Client: The target is an Fe2OG dioxygenase domain-containing protein from Magnoliopsida.

Target sequence: MGLNLAWPEPVERVQKLAESGITHLPQRYIRPPQERPPSSPSPSPSPSPAGVPVVDLSAGNSMEVMHCACREWGAFQLINHGIPHIFLSSAMHASRGFFDLPMSEKQLYANDPLTYEGYGSRMGVKKGIILDWGDYFFHHLRPLSHRKQHKWPANPPHYRRTIEEYCSGVFELCKELLSMFSEDLGLPKSRLVETFGGEEQIGLCYRMNYYPECPQPELTLGLSPHTDPGCFTVIFQDDDVCGLQVKKDDVWVSVPPIPKALVIILADQLEVISNGIYTSAEHRTTVNKERERMSLVVFCNPDGEMKIGPVQEVVAAGGGKALYEEMSFNQYRQLIRTVGIKGKTFLNSRKGS

Starting minibinder: MEEAIERLKELLESIFDELDSIVERFFEVVRSGSDEEIPDLYVELFEAINVARWKVEQYEYYGNEDITEEEIEEAIARIEDLMERLQ

In silico complex, binder last:
């Protein structure tokens, strides 16, 4: 028998719980033992050669390193990416500034039930699910036809301009990465941009994740295991605190922060269009008892109306069998918004018989 | 109003108990490729479930008096229609 919870379930802000001074997690956040992070007493992040690869865009071997990373990990850290460091630091400062606002002001942005735009603490409709120890803010960045400027935080005072500048830098990087992925898959450089709906229609969405300090971090997660539904994800994480983990060969591997680096997570639509050559990386987030952690996430998404399936040239080169069924991105995303995140289950369900 | 809210809550509880099965049927239709309209009806159902859950939450937990009985009845009717069409 599950928890006997009142209906409808209240939406608790985890930041409010953490700031209340609790010393024990509410039961809703306590995961079964098999889902808990390791309780190692000294989980120091170490730059291990066996960890998530580092791609240096200024290096002559960047394509070679990326080639392996996309096939074996579905993730890599990216350095010398060309986004000015002031854009990164300013975006972090502005985003943290939102979570520093009085709770009553943040609650004015409580998220939309259909789009999840705004200030939120969960996803999905199921009653009694185990909750994650974190809050978020989500909004669209581009194209302008999807942007609802009034849903962006008005405070801190320069948030909107700062995030617009960050978006511009990330979009140029996304176009460069799509060109590199096309070339790596043996396609003309523009092919993936076209497949995802064209430069004008490719979308960027922004999610600020806020993971407060946790009284019992060994019992919970900041964000449960999932893959991202879009093309790929660009993450800028806090410099001096670990949290992000990627699943590799059924083992959770930490992605330790590299100062000023970005983390690129390949997502579901890239696995689909590459016919499984690229891996959509399953990932999760841990928390700690010492301090909060933030991550700034930009999702690169296809045009929602585009039907996405394996690219025919890639299918033909690999022996002729398409492994995934076509779906529009809107169909796929709305499913996830209703059910909530659940590992790699939804992507695996798209595979043909 | 009180009766309508209770009916919507009962409907949503029933759907939540069956949600995994509904998702499985959705993917079966997607994998078959037989009718483009049926996957879109599932998406409409998913949207309707989200909106209905939100309306109950706003009314009961947050005391939002802008939620009307007519809106609750419409949410019930929408979900019931979609469920019938997807049988």
């Amino acid at each position: 028998m599950g928890l006997n919870l009142a209906w409808p379930e209240p939406v608790e802000r985890v930041q409010k719980l953490a700031e209340s001074g609790i010393t024990h997690l509410p039961q809703r956040y306590i995961r079964p033992p098999q889902e808990r992070p390791p309780s190692s007493p000294s989980p120091s992040p170490s730059p291990s050669p066996a960890g998530v690869p580092v791609v240096d865009l200024s290096a002559g071997n960047s394509m070679e390193v990326m080639h392996c990373a996309c096939r074996e990990w579905g993730a890599f850290q990216l350095i010398n990416h060309g986004i000015p460091h002031i854009f990164l630091s300013s975006a972090m400062h502005a985003s943290r500034g939102f979570f520093d606002l009085p709770m009553s002001e943040k609650q004015l942005y409580a998220n939309d039930p259909l789009t999840y735009e705004g200030y939120g603490s969960r996803m999905g409709v199921k009653k009694g699910i185990i909750l994650d120890w974190g809050d978020y803010f989500f909004h669209h960045l581009r194209p302008l036809s999807h942007r609802k400027q009034h849903k962006w935080p008005a405070n801190p005072p320069h948030y909107r301009r700062t995030i617009e500048e960050y978006c511009s830098g990330v979009f140029e990087l996304c176009k460069e990465l799509l060109s590199m992925f096309s070339e790596d898959l043996g396609l003309p450089k523009s092919r993936l941009v076209e497949t995802f709906g064209g430069e004008e229609q490719i979308g960027l969405c922004y999610r600020m994740n806020y993971y407060p300090e946790c009284p019992q971090p060994e019992l919970t997660l900041g964000l449960s295991p999932h893959t991202d539904p879009g093309c790929f994800t660009v993450i800028f994480q806090d410099d001096d605190v670990c949290g992000l983990q990627v699943k590799k060969d059924d083992v959770w591997v930490s992605v330790p922060p590299i100062p000023k680096a970005l983390v690129i997570i390949l997502a579901d639509q890239l696995e689909v269009i590459s016919n499984g050559i690229y891996t959509s990386a399953e990932h999760r987030t841990t928390v700690n008892k010492e301090r909060e952690r933030m991550s700034l996430v930009v999702f690169c998404n296809p045009d929602g109306e585009m039907k996405i399936g394996p690219v025919q040239e890639v299918v033909a080169a690999g022996g002729g069998k398409a492994l995934y069924e076509e779906m529009s991105f809107n169909q796929y995303r709305q499913l996830i918004r209703t059910v909530g995140i659940k590992g790699k289950t939804f992507l695996n369900s798209r595979k043909g018989s | 109003m009180e009766e309508a809210i209770e009916r919507l809550k009962e409907l949503l509880e029933s759907i939540f108990d069956e949600l995994d099965s509904i998702v499985e049927r959705f993917f079966e239709v997607v994998r078959s490729g037989s009718d483009e309209e049926i996957p879109d009806l599932y998406v409409e159902l998913f949207e309707a479930i989200n909106v209905a859950r939100w309306k109950v939450e706003q009314y009961e937990y947050y005391g939002n008096e802008d939620i009307t009985e007519e809106e609750i009845e419409e949410a019930i009717a929408r979900i019931e229609d979609l469920m019938e069409r997807l049988q």

Consultant: All structures and binding effects here are computed predictions, not measurements.

Client: The binder's first mutant is L19F/V43I/Y61F. On the target, Leu19 touches Lys126 and Val339, Val43 meets Gln331 and Gln334, and Tyr61 meets Pro10. What happens?

Consultant: The combination is computed to be unfavorable. Phe19 trades target Lys126 for Val125 and Thr338, Ile43 keeps the same partners, and Phe61 adds target Pro8 and Glu9. The extra bulk may fit poorly, but no single swap can be blamed.

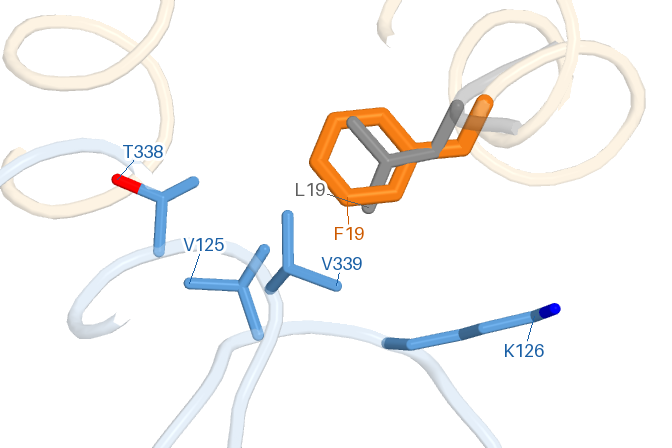
L19F, with the old side chain gray, the new one orange, and target Val125, Lys126, Thr338 and Val339 blue. Each close-up shows one of several predicted models, with close polar atoms joined by dashes; the discussion ignores those that don't recur across predictions.

Client: What about F46D/I49W/Y61L? Besides Tyr61, it replaces Phe46, which rests against target Leu335 and Thr338, and Ile49, against target Val125.

Consultant: It is predicted to be strongly deleterious, and no reliable binding arrangement emerges. Burying a charge beside a leucine could be costly, as could accommodating a large tryptophan.

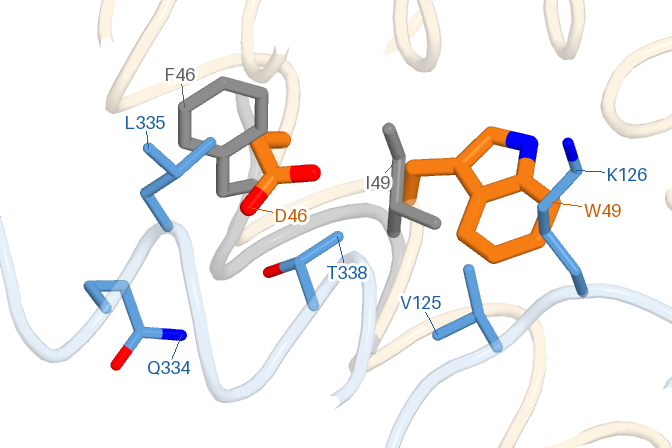
F46D and I49W overlaid on the earlier pose, near target Val125, Leu335 and Thr338.

Client: Next is E13R/V23R/V43I. Glu13 forms a salt bridge with target Lys127, Val23 touches target Leu335, and Val43 meets the two glutamines.

Consultant: The calculation heavily disfavors it and cannot place the binder confidently. Arg13 might repel the lysine, while Arg23 would bring charge into a hydrophobic patch.

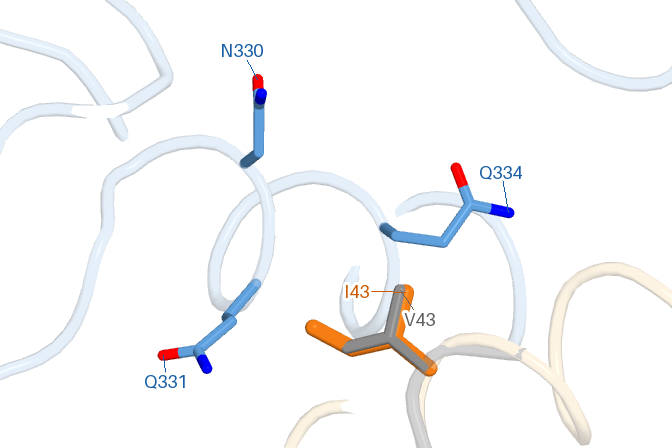
V43I overlaid on the earlier pose, near target Asn330, Gln331 and Gln334.

Client: And F16L/V56I? Phe16 lies against target Trp7 and Val125, and Val56 against target Pro8.

Consultant: This pair is expected to help and becomes the current lead. Both positions keep their partners, while binder Tyr61 gains a hydrogen bond to the target's Pro8 backbone. The reshaped side chains may let the helices settle better against this loop.

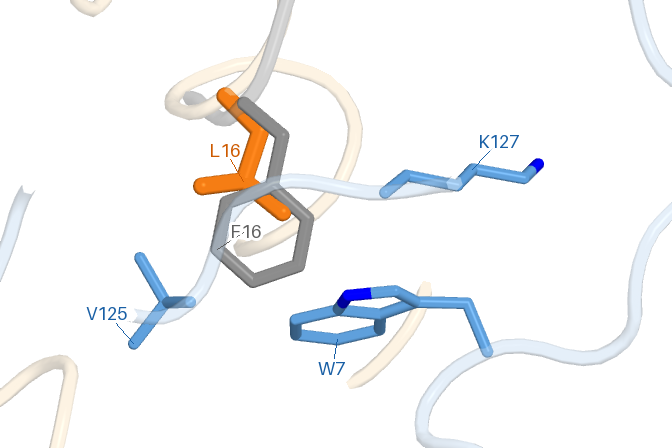
F16L beside target Trp7, Val125 and Lys127.

Client: From there, how does V30I/W54Y fare? Val30 contacts target Met327, and Trp54 contacts target Pro113.

Consultant: It is computed to be highly unfavorable. Ile30 meets target Glu325 instead, Tyr54 finds no stable partner, and binder Glu47 loses target Leu114. Looser packing on that loop may matter, though neither swap is tested alone.

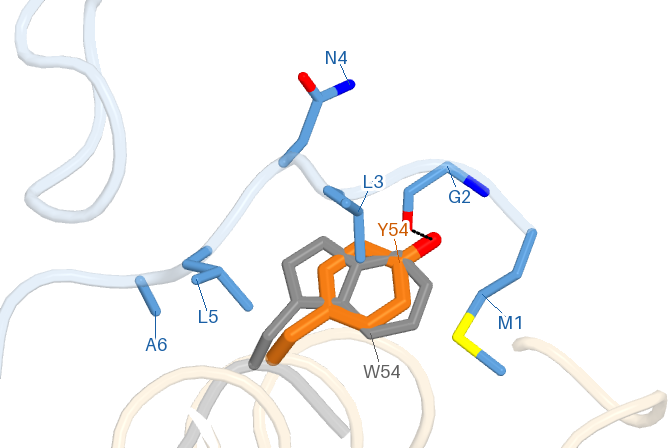
W54Y with the old binder overlaid on the new pose, near target residues Met1 through Ala6.

Client: What of E13N/E18Q/V30I, all in the first helix? Glu13 pairs with target Lys127, Glu18 has no lasting contact, and Val30 touches target Met327.

Consultant: The calculation favors this mutant, making it the current lead. Asn13 hydrogen-bonds to target Lys127, Gln18 stays free, and Ile30 holds target Met327. Isoleucine may fill that space better, but the credit belongs to the set.

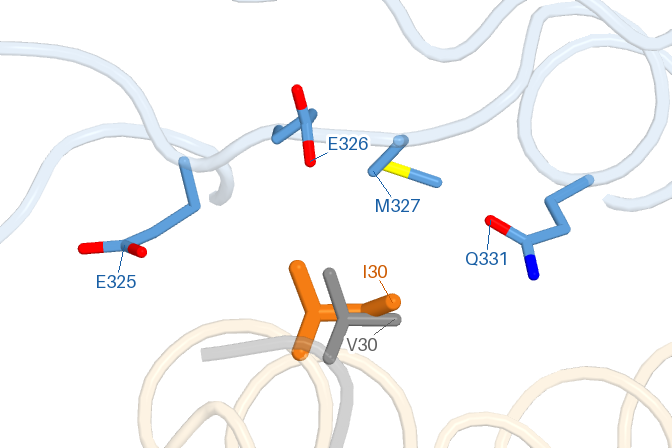
V30I beside target Glu325, Met327 and Gln331.

Client: Then R31K/F46L/R53A? Arg31 touches target Glu325 and hydrogen-bonds to the Ser349 backbone. Phe46 meets target Leu335 and Thr338, and Arg53 meets target Trp7 and Pro8.

Consultant: These swaps are predicted to be beneficial together, and all carry forward. Lys31 adds a hydrogen bond to the target's Lys351 backbone, Leu46 adds target Gln334, and Ala53 touches target Val125. Binder Leu19 and Ile49 now reach target Thr338, suggesting that smaller side chains allow a closer fit.

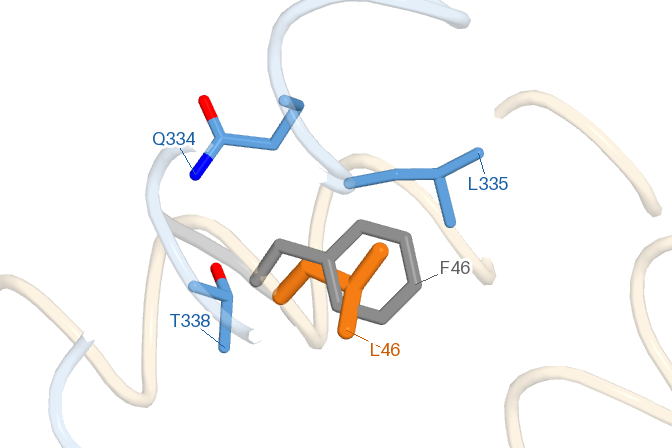
F46L beside target Gln334, Leu335 and Thr338.

Client: Consider L19F/F26V/K31H. Leu19 touches target Lys126, Thr338 and Val339, Phe26 covers target Met327 and Leu335, and Lys31 makes those backbone bonds.

Consultant: It is expected to hurt badly. The binder shifts, with Phe19 meeting target Trp7 and Lys126, Val26 lacking target Met327, and His31 keeping only the bond to target Ser349. The first helix appears to lose part of its footing.

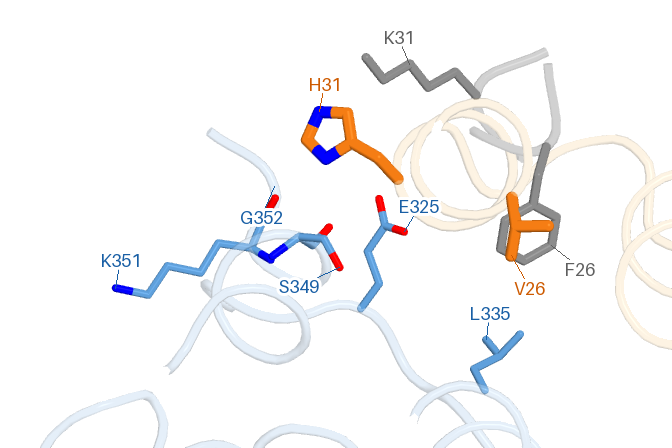
K31H and F26V with the old binder overlaid on the new pose, near target Glu325, Leu335 and Ser349.

Client: How about F26A/W54Y? Phe26 has those same partners, and Trp54 now spans target Asp112, Pro113 and Leu114.

Consultant: This mutant is strongly disfavored by the calculation, with no dependable placement. Losing the ring at 26 is a plausible cause, since both mutants that shrink it fare poorly, though neither isolates it.

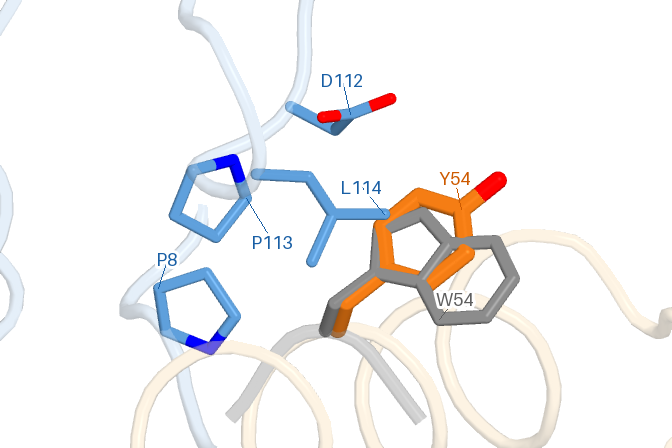
W54Y overlaid on the earlier pose, near target Asp112, Pro113 and Leu114.

Client: And E44Q/L46F? Glu44 has no regular partner, while Leu46 sits against target Gln334, Leu335 and Thr338.

Consultant: The pair is predicted to be very deleterious. Phe46 lacks the Gln334 contact, binder Leu19 loses target Thr338, and binder Asn50 loses its hydrogen bond to the target's Arg337 backbone. Leucine probably fits this helix better, although Gln44 may contribute.

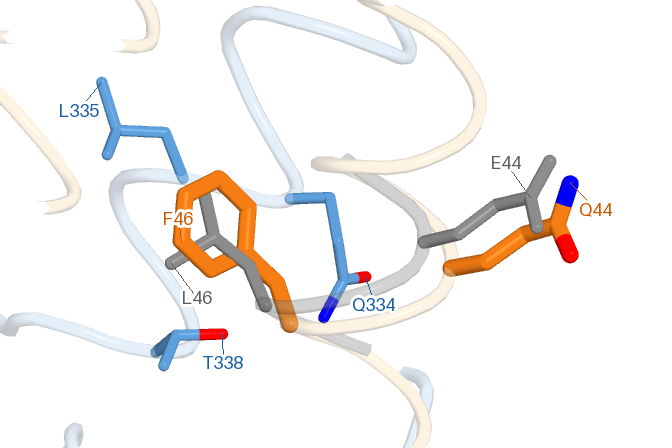
L46F and E44Q with target Gln334, Leu335 and Thr338.

Client: What does V29A/W54Y do? Val29 makes no consistent contact, and Trp54 still lies along target Asp112, Pro113 and Leu114.

Consultant: It is computed to be favorable and becomes the current lead. Tyr54 retains all three partners, so tyrosine's earlier setbacks probably depended on the surrounding sequence. The contacts do not explain the gain itself.

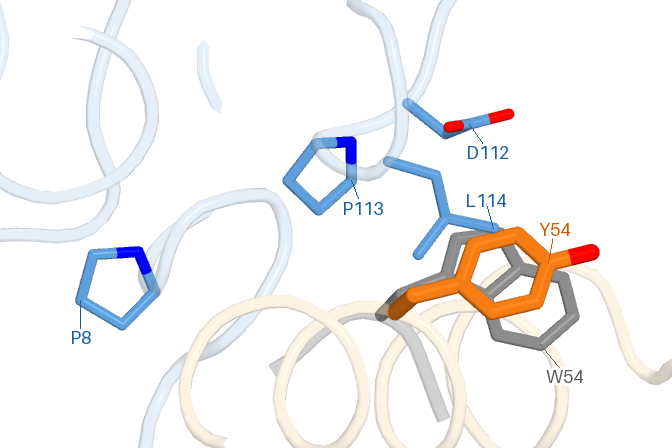
W54Y beside target Asp112, Pro113 and Leu114.

Client: Now E28A/S34E/Y59R, where none of the original residues steadily touches the target?

Consultant: It is predicted to be neutral, so the current lead stays. The replacements also lack steady contacts, which likely explains the indifference.

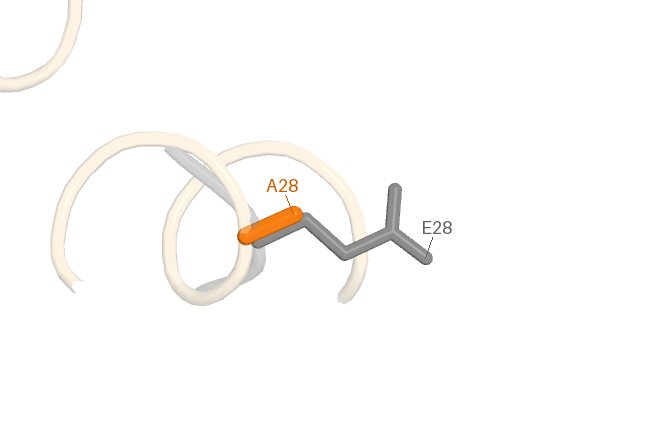
E28A, with no target residue close enough to draw.

Client: What about K31V/Y62K? Lys31 touches target Glu325 and bonds to the Ser349 and Lys351 backbone, while Tyr62 grazes target Ala110.

Consultant: This one is expected to hurt and is dropped. Val31 only brushes the target's tail, and Lys62 skims target Ala110 and Asn111. Valine's side chain cannot donate hydrogen bonds, a likely source of the loss.

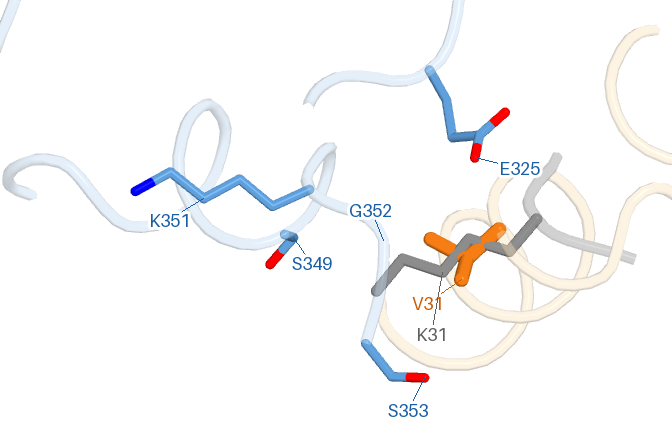
K31V near target Glu325, Ser349 and Lys351.

Client: And I5M/Y61V/I72V? In the current lead, none of these positions has a persistent target contact.

Consultant: The calculation finds essentially no change, so the swaps are not kept. Binder Val61 and Ile56 pick up target Pro8, while binder Asn50 loses packing against target Pro113, perhaps an even trade. Met5 and Val72 remain unengaged.

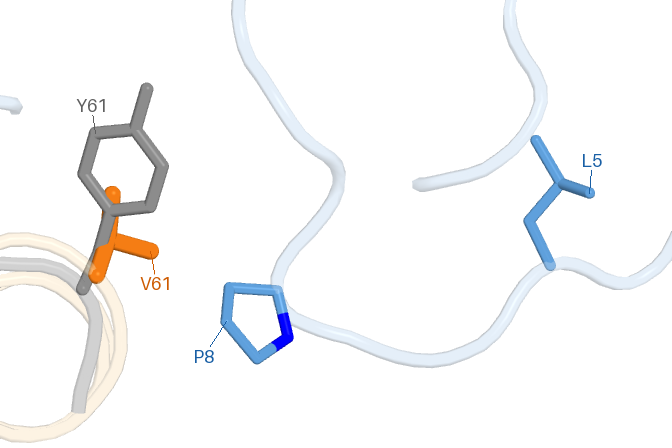
Y61V near target Leu5 and Pro8.

Client: Which design comes out best?

Consultant: The one carrying E13N/F16L/E18Q/V29A/V30I/R31K/F46L/R53A/W54Y/V56I, computed to be far more favorable than the start.

Its sequence: MEEAIERLKELLNSILDQLDSIVERFFEAIKSGSDEEIPDLYVELLEAINVAAYKIEQYEYYGNEDITEEEIEEAIARIEDLMERLQ

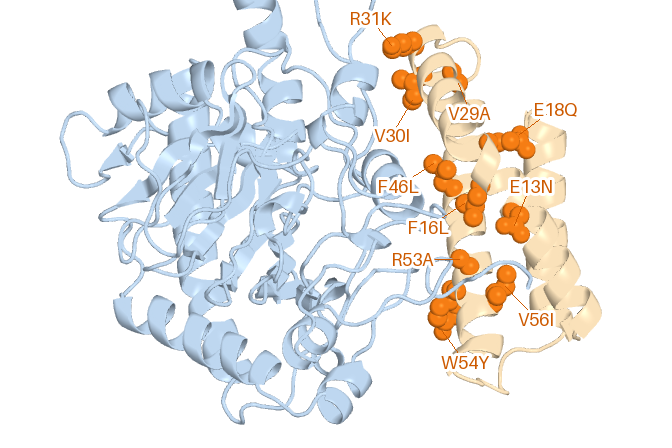
The final complex, with the target pale blue, the binder pale orange, and side chains changed from the start as orange spheres.

Client: So what does this target want from a binder?

Consultant: The predictions favor a hydrophobic face of Leu19, Val23, Phe26, Phe27, Ile30, Leu46 and Ile49 against the target patch around Met327, Leu335, Thr338 and Phe346. Size appears to matter, with a ring preferred at 26 but leucine at 19 and 46. An aromatic residue at 54 covers the target's Pro113 loop.

Polar binder residues frame that face: Lys31 bonds to the backbone of the target's tail, Asn50 to target Thr338, and Asn13 to target Lys127, while Asp20 pairs with target Lys126 and Lys342. Positions 20, 27 and 50 are never varied, so their roles rest on modelled contacts alone.

The predictions argue against charge at 23 or 46, phenylalanine at 19 or 46, small residues at 26, and losing the hydrogen bonds at 31. Because the swaps come in groups, each preference remains an inference.